Scientist: The target is pyrroline-5-carboxylate reductase from Rhodobacterales, possibly just one domain of it, and the starting design is a 71-residue minibinder.

Target sequence: MAEQLLFDVADELARESLAIFEKTGDEDIFQDVTKIIGASSQTLEEAYKTAVRVRRAEKRALEMLAQRRAELGSE

Starting design: SSAEETRAIAAGLFARAASVAALLESADPSLSGKVSEFRRTLEEYQRLLPGITEEQVREFFRFFNRFLDSV

The predicted pose of the binder on its target:
């Protein structure tokens, strides 16, 4: 399999973990996934942690942009 | 190979880093200084991409996470 997709795998895991977190409020999902993948691949573990942080930052930024667009919505 | 795997991870990571930095700056213009500093370092790592090592990728992960925590 092409290893060039490793960040995409980590990102997909991050997407799924965040979807679960949004439904449950349970941050244990992140630690649980980290432990499972970290047992096999330190690089995948680091990529996953980063992908989670990236997606959370992206969500905050998109929410801010949506708010600004709403403030301009009298256009 | 391990070297090719490392380069592939870094390439995806750098593309995502560029994308999120642009999004953050658009969302909050006050971050322009922090984003500019981050971009400068990102460009240095992008130039290392052909021969990038696992250690350099780990250095970038720490740097990227520190940036994300600061915003």
């Amino acid at each position: 399999m092409a290893e060039q997709l490793l960040f995409d795998v980590a990102d997909e895991l991050a997407r799924e973990s965040l979807a679960i977190f949004e439904k449950t409020g349970d941050e244990d999902i992140f630690q649980d996934v980290t432990k499972i993948i970290g047992a096999s691949s330190q690089t995948l573990e680091e990529a996953y942690k980063t992908a989670v942080r990236v997606r959370r930052a992206e969500k905050r930024a998109l929410e801010m942009l949506a708010q600004r667009r709403a403030e301009l919505g009298s256009e | 190979s391990s070297a090719e795997e490392t380069r592939a991870i870094a390439a995806g990571l750098f593309a995502r880093a560029a994308s999120v930095a642009a999004l953050l700056e658009s969302a909050d213009p006050s971050l322009s200084g922090k984003v500019s500093e981050f971009r400068r370092t990102l460009e240095e790592y992008q130039r290392l991409l052909p021969g990038i090592t696992e250690e350099q990728v780990r250095e970038f992960f720490r740097f990227f996470n520190r940036f994300l925590d600061s915003v």

How does the binder sit?

Colleague: Every structure and outcome here is a computed prediction, and none comes from an assay. The binder lays its first and third helices against a helical face of the target. From the first, Ile9 rests on target Leu6 and Thr43, Arg16 forms salt bridges with target Asp11 and Glu58, and Leu23 and Ala27 cover the area around target Ala61. From the third, Phe61, Phe64 and Leu68 follow a strip through target Ala47, Thr50 and Val54. Alongside them, binder Asn65 hydrogen-bonds to target Thr50, and binder Asp69 pairs with target Arg53.

Scientist: The first step is S26R+E37R. What happens?

Colleague: Binder Ser26 hydrogen-bonds through its backbone to target Arg68, while Glu37, on the second helix, has no lasting contact with the target. Predicted affinity rises, so this becomes the incumbent, the best design so far and the base for further mutations. Arg26 only grazes target Leu65 and Arg68, and Arg37 stays out of the interface, so the contacts don't explain the gain or say which mutation matters.

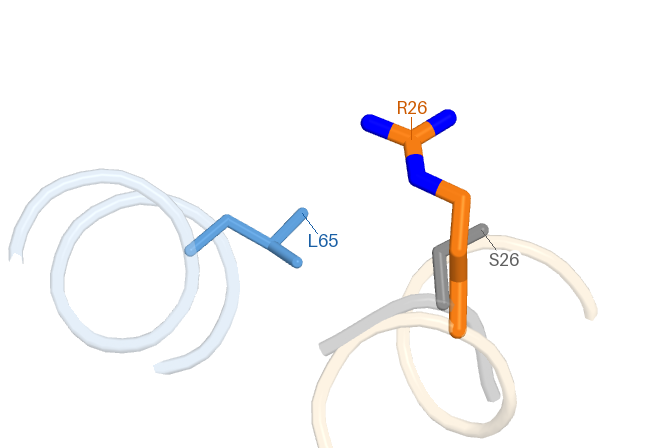
S26R beside target Leu65, with the old side chain in gray, the new one in orange and the target residue in blue. Here and below, any dashes link polar atoms that lie close in one sampled model; the description keeps to bonds found in a majority of the models.

Scientist: What about L23F+L68F?

Colleague: Binder Leu23 lies against target Glu58, Ala61 and Leu62, and binder Leu68 against target Arg53 and Val54. The pair scores far below the incumbent. No reliable bound arrangement emerges. One or both rings may be too bulky for a site that suits leucine.

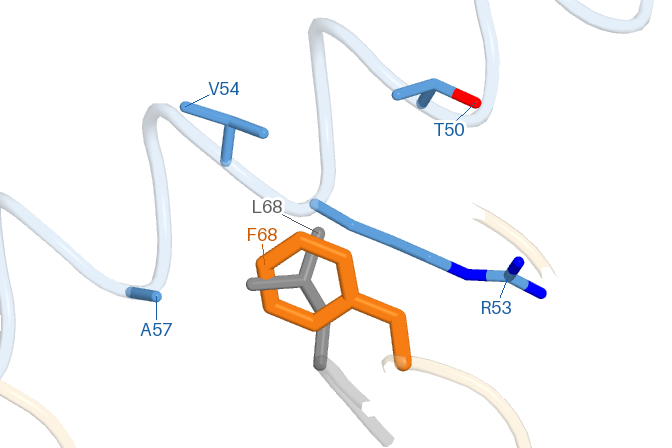
L68F with target Thr50, Arg53, Val54 and Ala57.

Scientist: And L68V on its own?

Colleague: This replaces the same leucine over target Arg53 and Val54, and predicted affinity falls steeply. The binder cannot be placed with confidence. Valine is shorter and less comfortable in a helix, so leucine's reach, its helical preference or both probably matter.

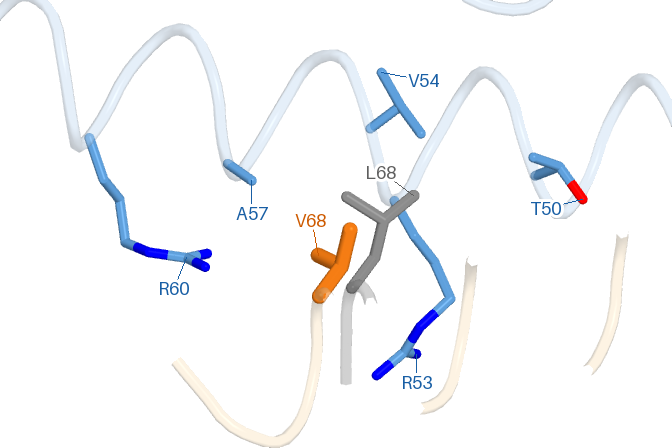
L68V among target Thr50, Arg53, Val54, Ala57 and Arg60.

Scientist: How does F61L fare?

Colleague: The ring of Phe61, on the binder's third helix, covers target Glu46, Ala47 and Thr50. The mutation is predicted to weaken binding. Leucine keeps Ala47 and Thr50 but loses Glu46, and contacts gained along the binder's first helix don't compensate. This patch seems to prefer a broad ring.

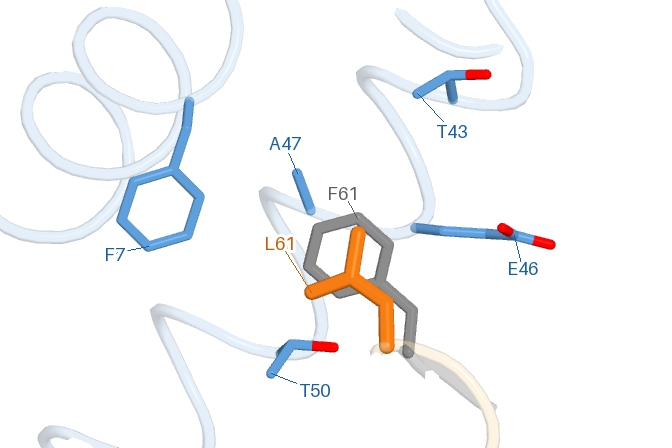
F61L with target Phe7, Thr43, Glu46, Ala47 and Thr50.

Scientist: What does G12E do?

Colleague: Gly12, in the binder's first helix, makes no consistent contact with the target. Predicted affinity increases greatly, and the mutation joins the incumbent. Glu12 lies against target Phe7, and binder Ile9 and Arg16 pick up contact with that ring too, while Arg16 leaves target Val54 and Glu58 and moves away from the like charge of target Arg55. Glutamate's methylene groups may help enclose Phe7, and replacing glycine probably steadies the helix.

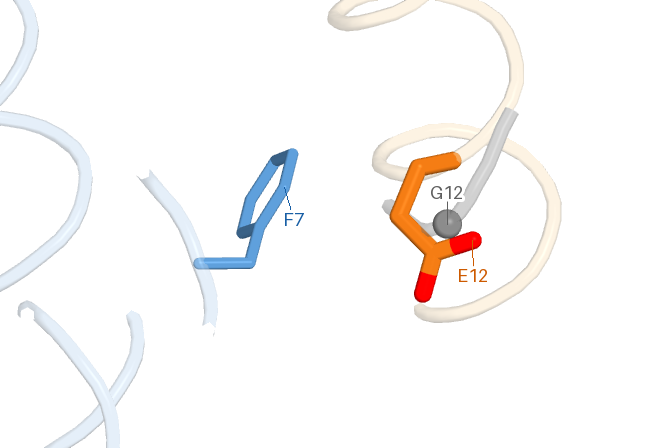
G12E next to target Phe7.

Scientist: The next step is D28E. How does it compare?

Colleague: Asp28, in the loop after the binder's first helix, touches target Met64. The variant is expected to be a much weaker binder. Glu28 keeps that contact and adds a salt bridge to target Arg68, although binder Arg16 loses target Phe7. Perhaps the shorter aspartate holds the loop in shape. An extra salt bridge is no guarantee of a better design.

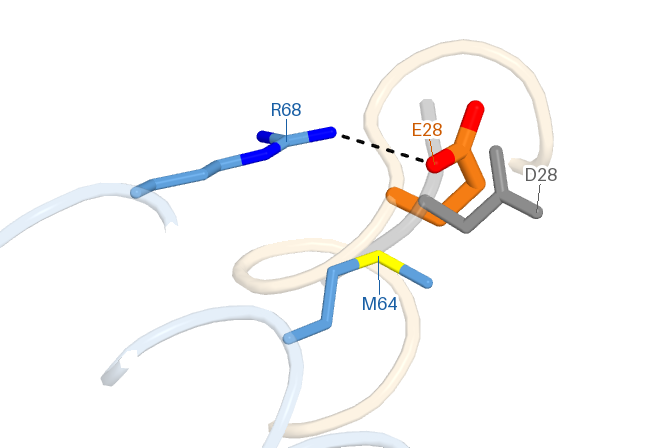
D28E with target Met64 and Arg68.

Scientist: And E5K+E12A?

Colleague: In the incumbent, Glu5 rests on target Ala2 and Glu12 on target Phe7. Predicted affinity decreases sharply. Lys5 just brushes target Glu3, Ala12 has no stable partner, and binder Ile9 loses target Glu3 and Phe7. Binder Arg16 returns toward target Val54 and Glu58. That looks like an undoing of the G12E arrangement, though E5K may share the blame.

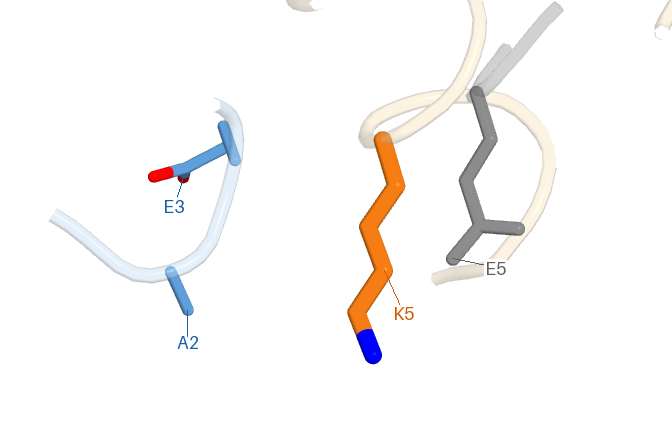
E5K near target Ala2 and Glu3.

Scientist: What comes of F61V?

Colleague: Binder Phe61 now touches target Phe7 as well as Glu46, Ala47 and Thr50. With valine, the design scores far below the incumbent. There is no dependable complex to inspect, but such a short side chain is unlikely to span that patch.

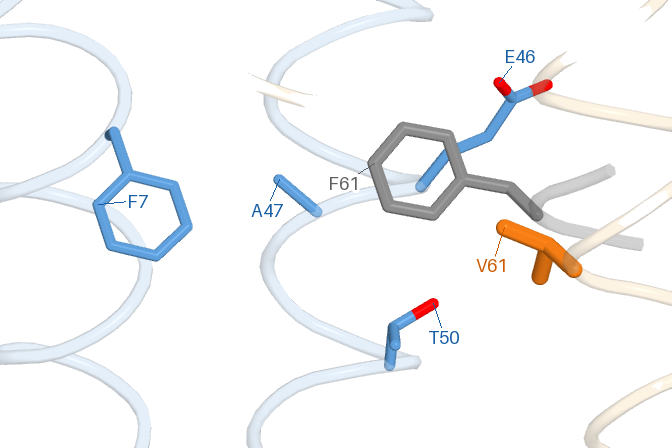
F61V with target Phe7, Glu46, Ala47 and Thr50.

Scientist: How about F64R, a turn further along?

Colleague: Binder Phe64 sits over target Thr50 and Val54. The mutation is predicted to weaken binding greatly, and the binder's position becomes uncertain. Arginine presumably takes away nonpolar packing and brings a charge that those two residues cannot balance.

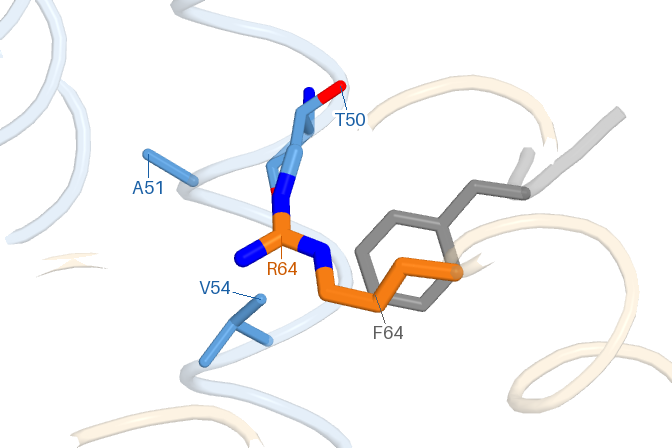
F64R facing target Thr50, Ala51 and Val54.

Scientist: What happens with R16A?

Colleague: Binder Arg16 leans on target Phe7 and forms a salt bridge with target Asp11. Predicted affinity falls a long way, with no trustworthy placement of the binder. Alanine offers neither the long stem nor the charge, so both interactions are probably lost.

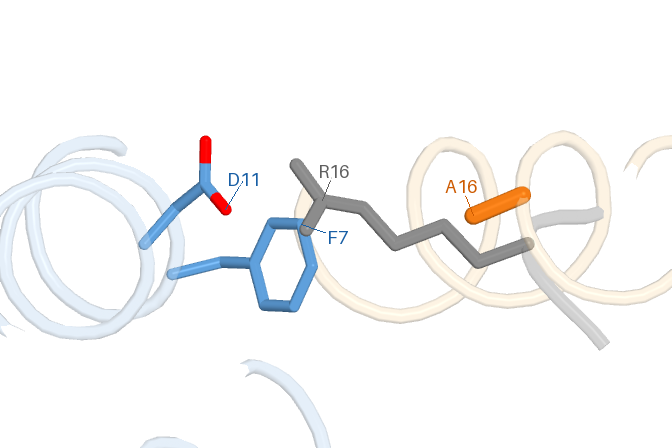
R16A with target Phe7 and Asp11.

Scientist: And A27L, at the end of the first helix?

Colleague: Binder Ala27 nestles against target Ala61 and Leu65, and its backbone hydrogen-bonds to target Arg68. This variant scores below the incumbent. Leu27 keeps only Leu65, binder Leu23 loses target Glu58 and Ala61, and binder Asp28 loses target Met64. Although contacts appear elsewhere, the larger side chain seems to prop this end of the helix away from the target.

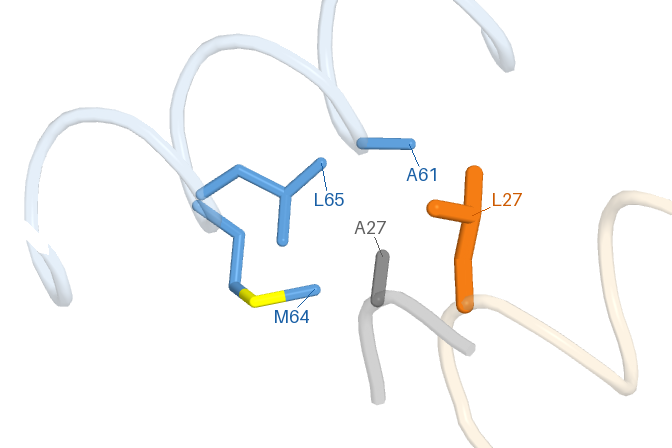
A27L beside target Ala61, Met64 and Leu65.

Scientist: What does L23R+F61L give?

Colleague: Binder Leu23 meets target Glu58, Ala61 and Leu62, while binder Phe61 meets target Phe7, Glu46, Ala47 and Thr50. The result is expected to be a far weaker binder, and its docking is unresolved. F61L alone cost less on an earlier incumbent, which suggests that arginine in a largely nonpolar site adds harm, but this step doesn't isolate it.

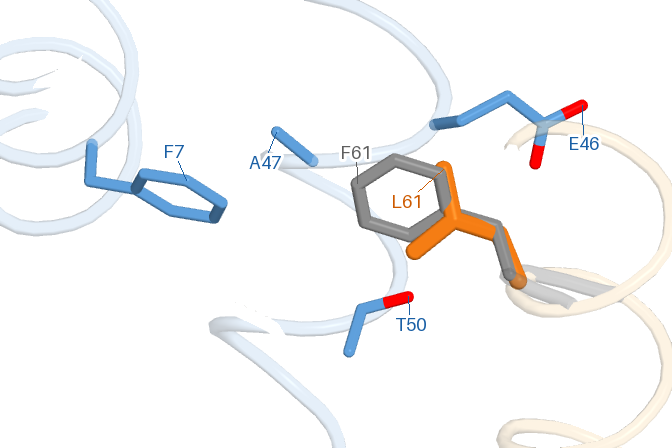
F61L, with the variant laid onto the earlier design's pose, near target Phe7, Glu46, Ala47 and Thr50.

Scientist: How does F64I do?

Colleague: It replaces the binder's ring over target Thr50 and Val54. Predicted affinity decreases heavily, and no convincing complex forms. Since isoleucine and arginine both fare badly, being nonpolar is apparently not enough, and the ring's size or flatness probably counts.

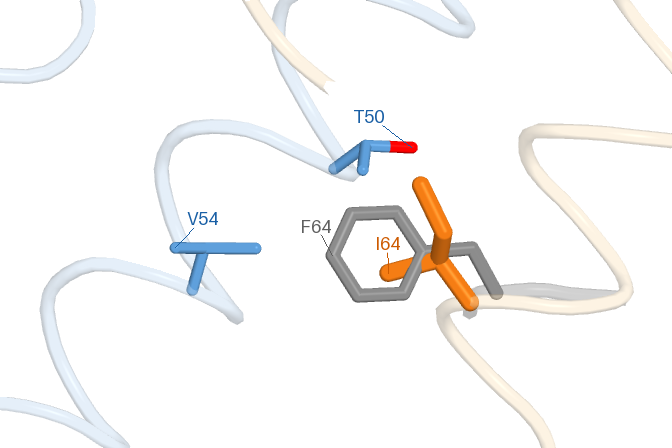
F64I against target Thr50 and Val54.

Scientist: What about L23V+N65K?

Colleague: Binder Leu23 contacts target Glu58, Ala61 and Leu62. Binder Asn65 hydrogen-bonds to target Thr50 and lies against both it and Arg53. Together the mutations are predicted to weaken binding severely, leaving the new contacts unknown. Valine may fall short of its partners, and lysine may lose the hydrogen bond and repel Arg53, but the effects can't be separated.

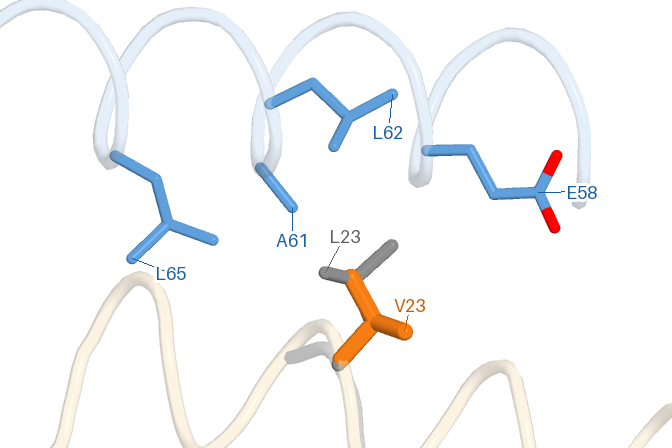
L23V, with the variant laid onto the earlier design's pose, near target Glu58, Ala61, Leu62 and Leu65.

Scientist: And R16S?

Colleague: The binder's arginine again starts out against target Phe7 and paired with target Asp11. Serine scores far below it, with no settled binding mode. Though polar, serine is short and uncharged, so it likely shares alanine's shortcomings.

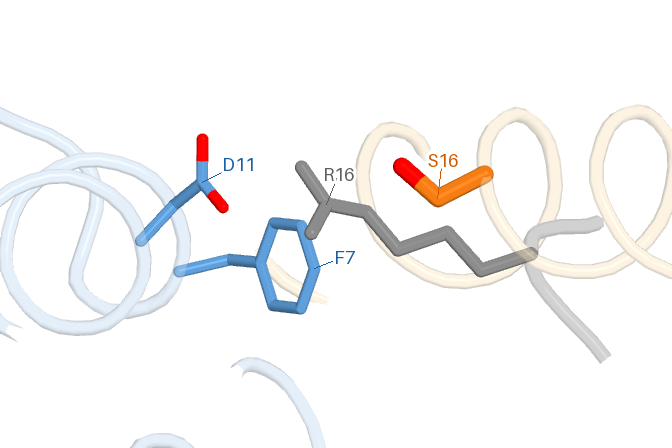
R16S near target Phe7 and Asp11.

Scientist: What does R16Y do at that position?

Colleague: The same contacts with target Phe7 and Asp11 are at stake. Predicted affinity falls sharply. Tyr16 settles on target Val54 instead, and binder Arg58 gains a hydrogen bond to target Thr43. Taken with alanine and serine, this suggests that bulk alone won't do, and that the site wants a positive charge able to reach Asp11.

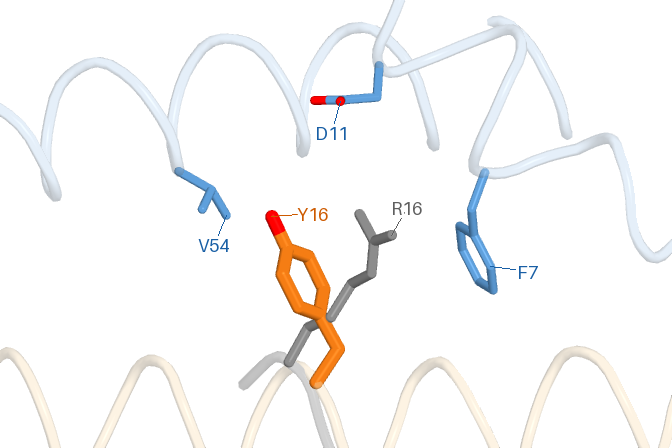
R16Y with target Phe7, Asp11 and Val54.

Scientist: How does F61M turn out?

Colleague: Binder Phe61 spans target Phe7, Glu46, Ala47 and Thr50. The methionine variant is expected to be a much weaker binder. Met61 holds Glu46 and Ala47 but misses Phe7 and Thr50. Binder Ile9 also loses target Glu3 and Phe7, and binder Glu12 comes close to the like charge of target Asp8. As with leucine and valine, the likely problem is the missing ring.

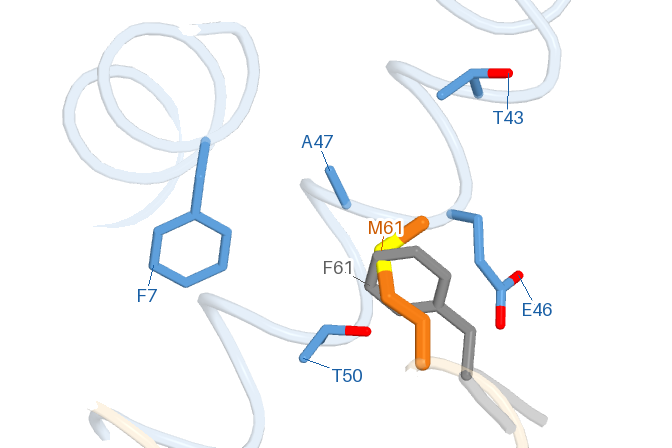
F61M among target Phe7, Thr43, Glu46, Ala47 and Thr50.

Scientist: And V20M?

Colleague: Val20, in the binder's first helix, only skims target Val54 and Glu58 in the incumbent. Predicted affinity rises, and the mutation is kept. Met20 lies against both residues, while binder Arg58 hydrogen-bonds to target Thr43 and binder Arg62 reaches target Glu46. The longer side chain plausibly fills space that valine leaves open.

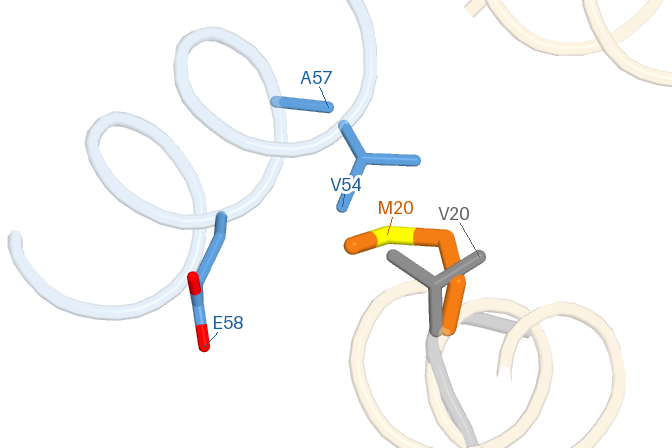
V20M with target Val54, Ala57 and Glu58.

Scientist: Which design is best overall?

Colleague: The one carrying G12E+V20M+S26R+E37R. It scores far above the start, and its interface is predicted with confidence.

Final design: SSAEETRAIAAELFARAASMAALLERADPSLSGKVSRFRRTLEEYQRLLPGITEEQVREFFRFFNRFLDSV

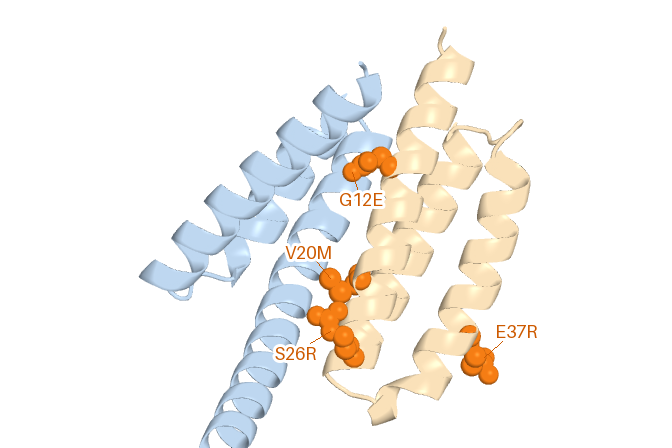
The whole final complex, with the target in pale blue, the binder in pale orange and the side chains that differ from the start as orange spheres.

Scientist: So what does this target want from a binder?

Colleague: The predictions favor two helices with closely fitted nonpolar contacts and polar partners alongside. On the binder's first helix, Ile9, Glu12 and Arg16 gather around target Phe7. Position 12 does well with a side chain that reaches the ring, and position 16 with arginine, which also pairs with target Asp11. Further along, the favored choices are a long, flexible methionine at 20, a small alanine at 27 and aspartate in the loop at 28. Leucine at 23 looks worth keeping, though it changes only in paired mutations. Likewise, Arg26 and Arg37 are supported only as a pair.

On the binder's third helix, the predictions favor phenylalanine at 61 and 64 and leucine at 68, covering the target from Ala47 to Val54. In the final model, binder Arg58, Arg62, Asn65 and Asp69 add polar links to target Thr43, Glu46, Thr50 and Arg53 respectively, though no step tests any of them alone.

The things to avoid are trading those rings for aliphatic or charged side chains, shortening binder Leu68, replacing binder Arg16, and enlarging positions 27 or 28. The predicted gains come where the binder's side chains touch the target lightly or not at all, while every replacement tried for a well-seated residue scores below the incumbent.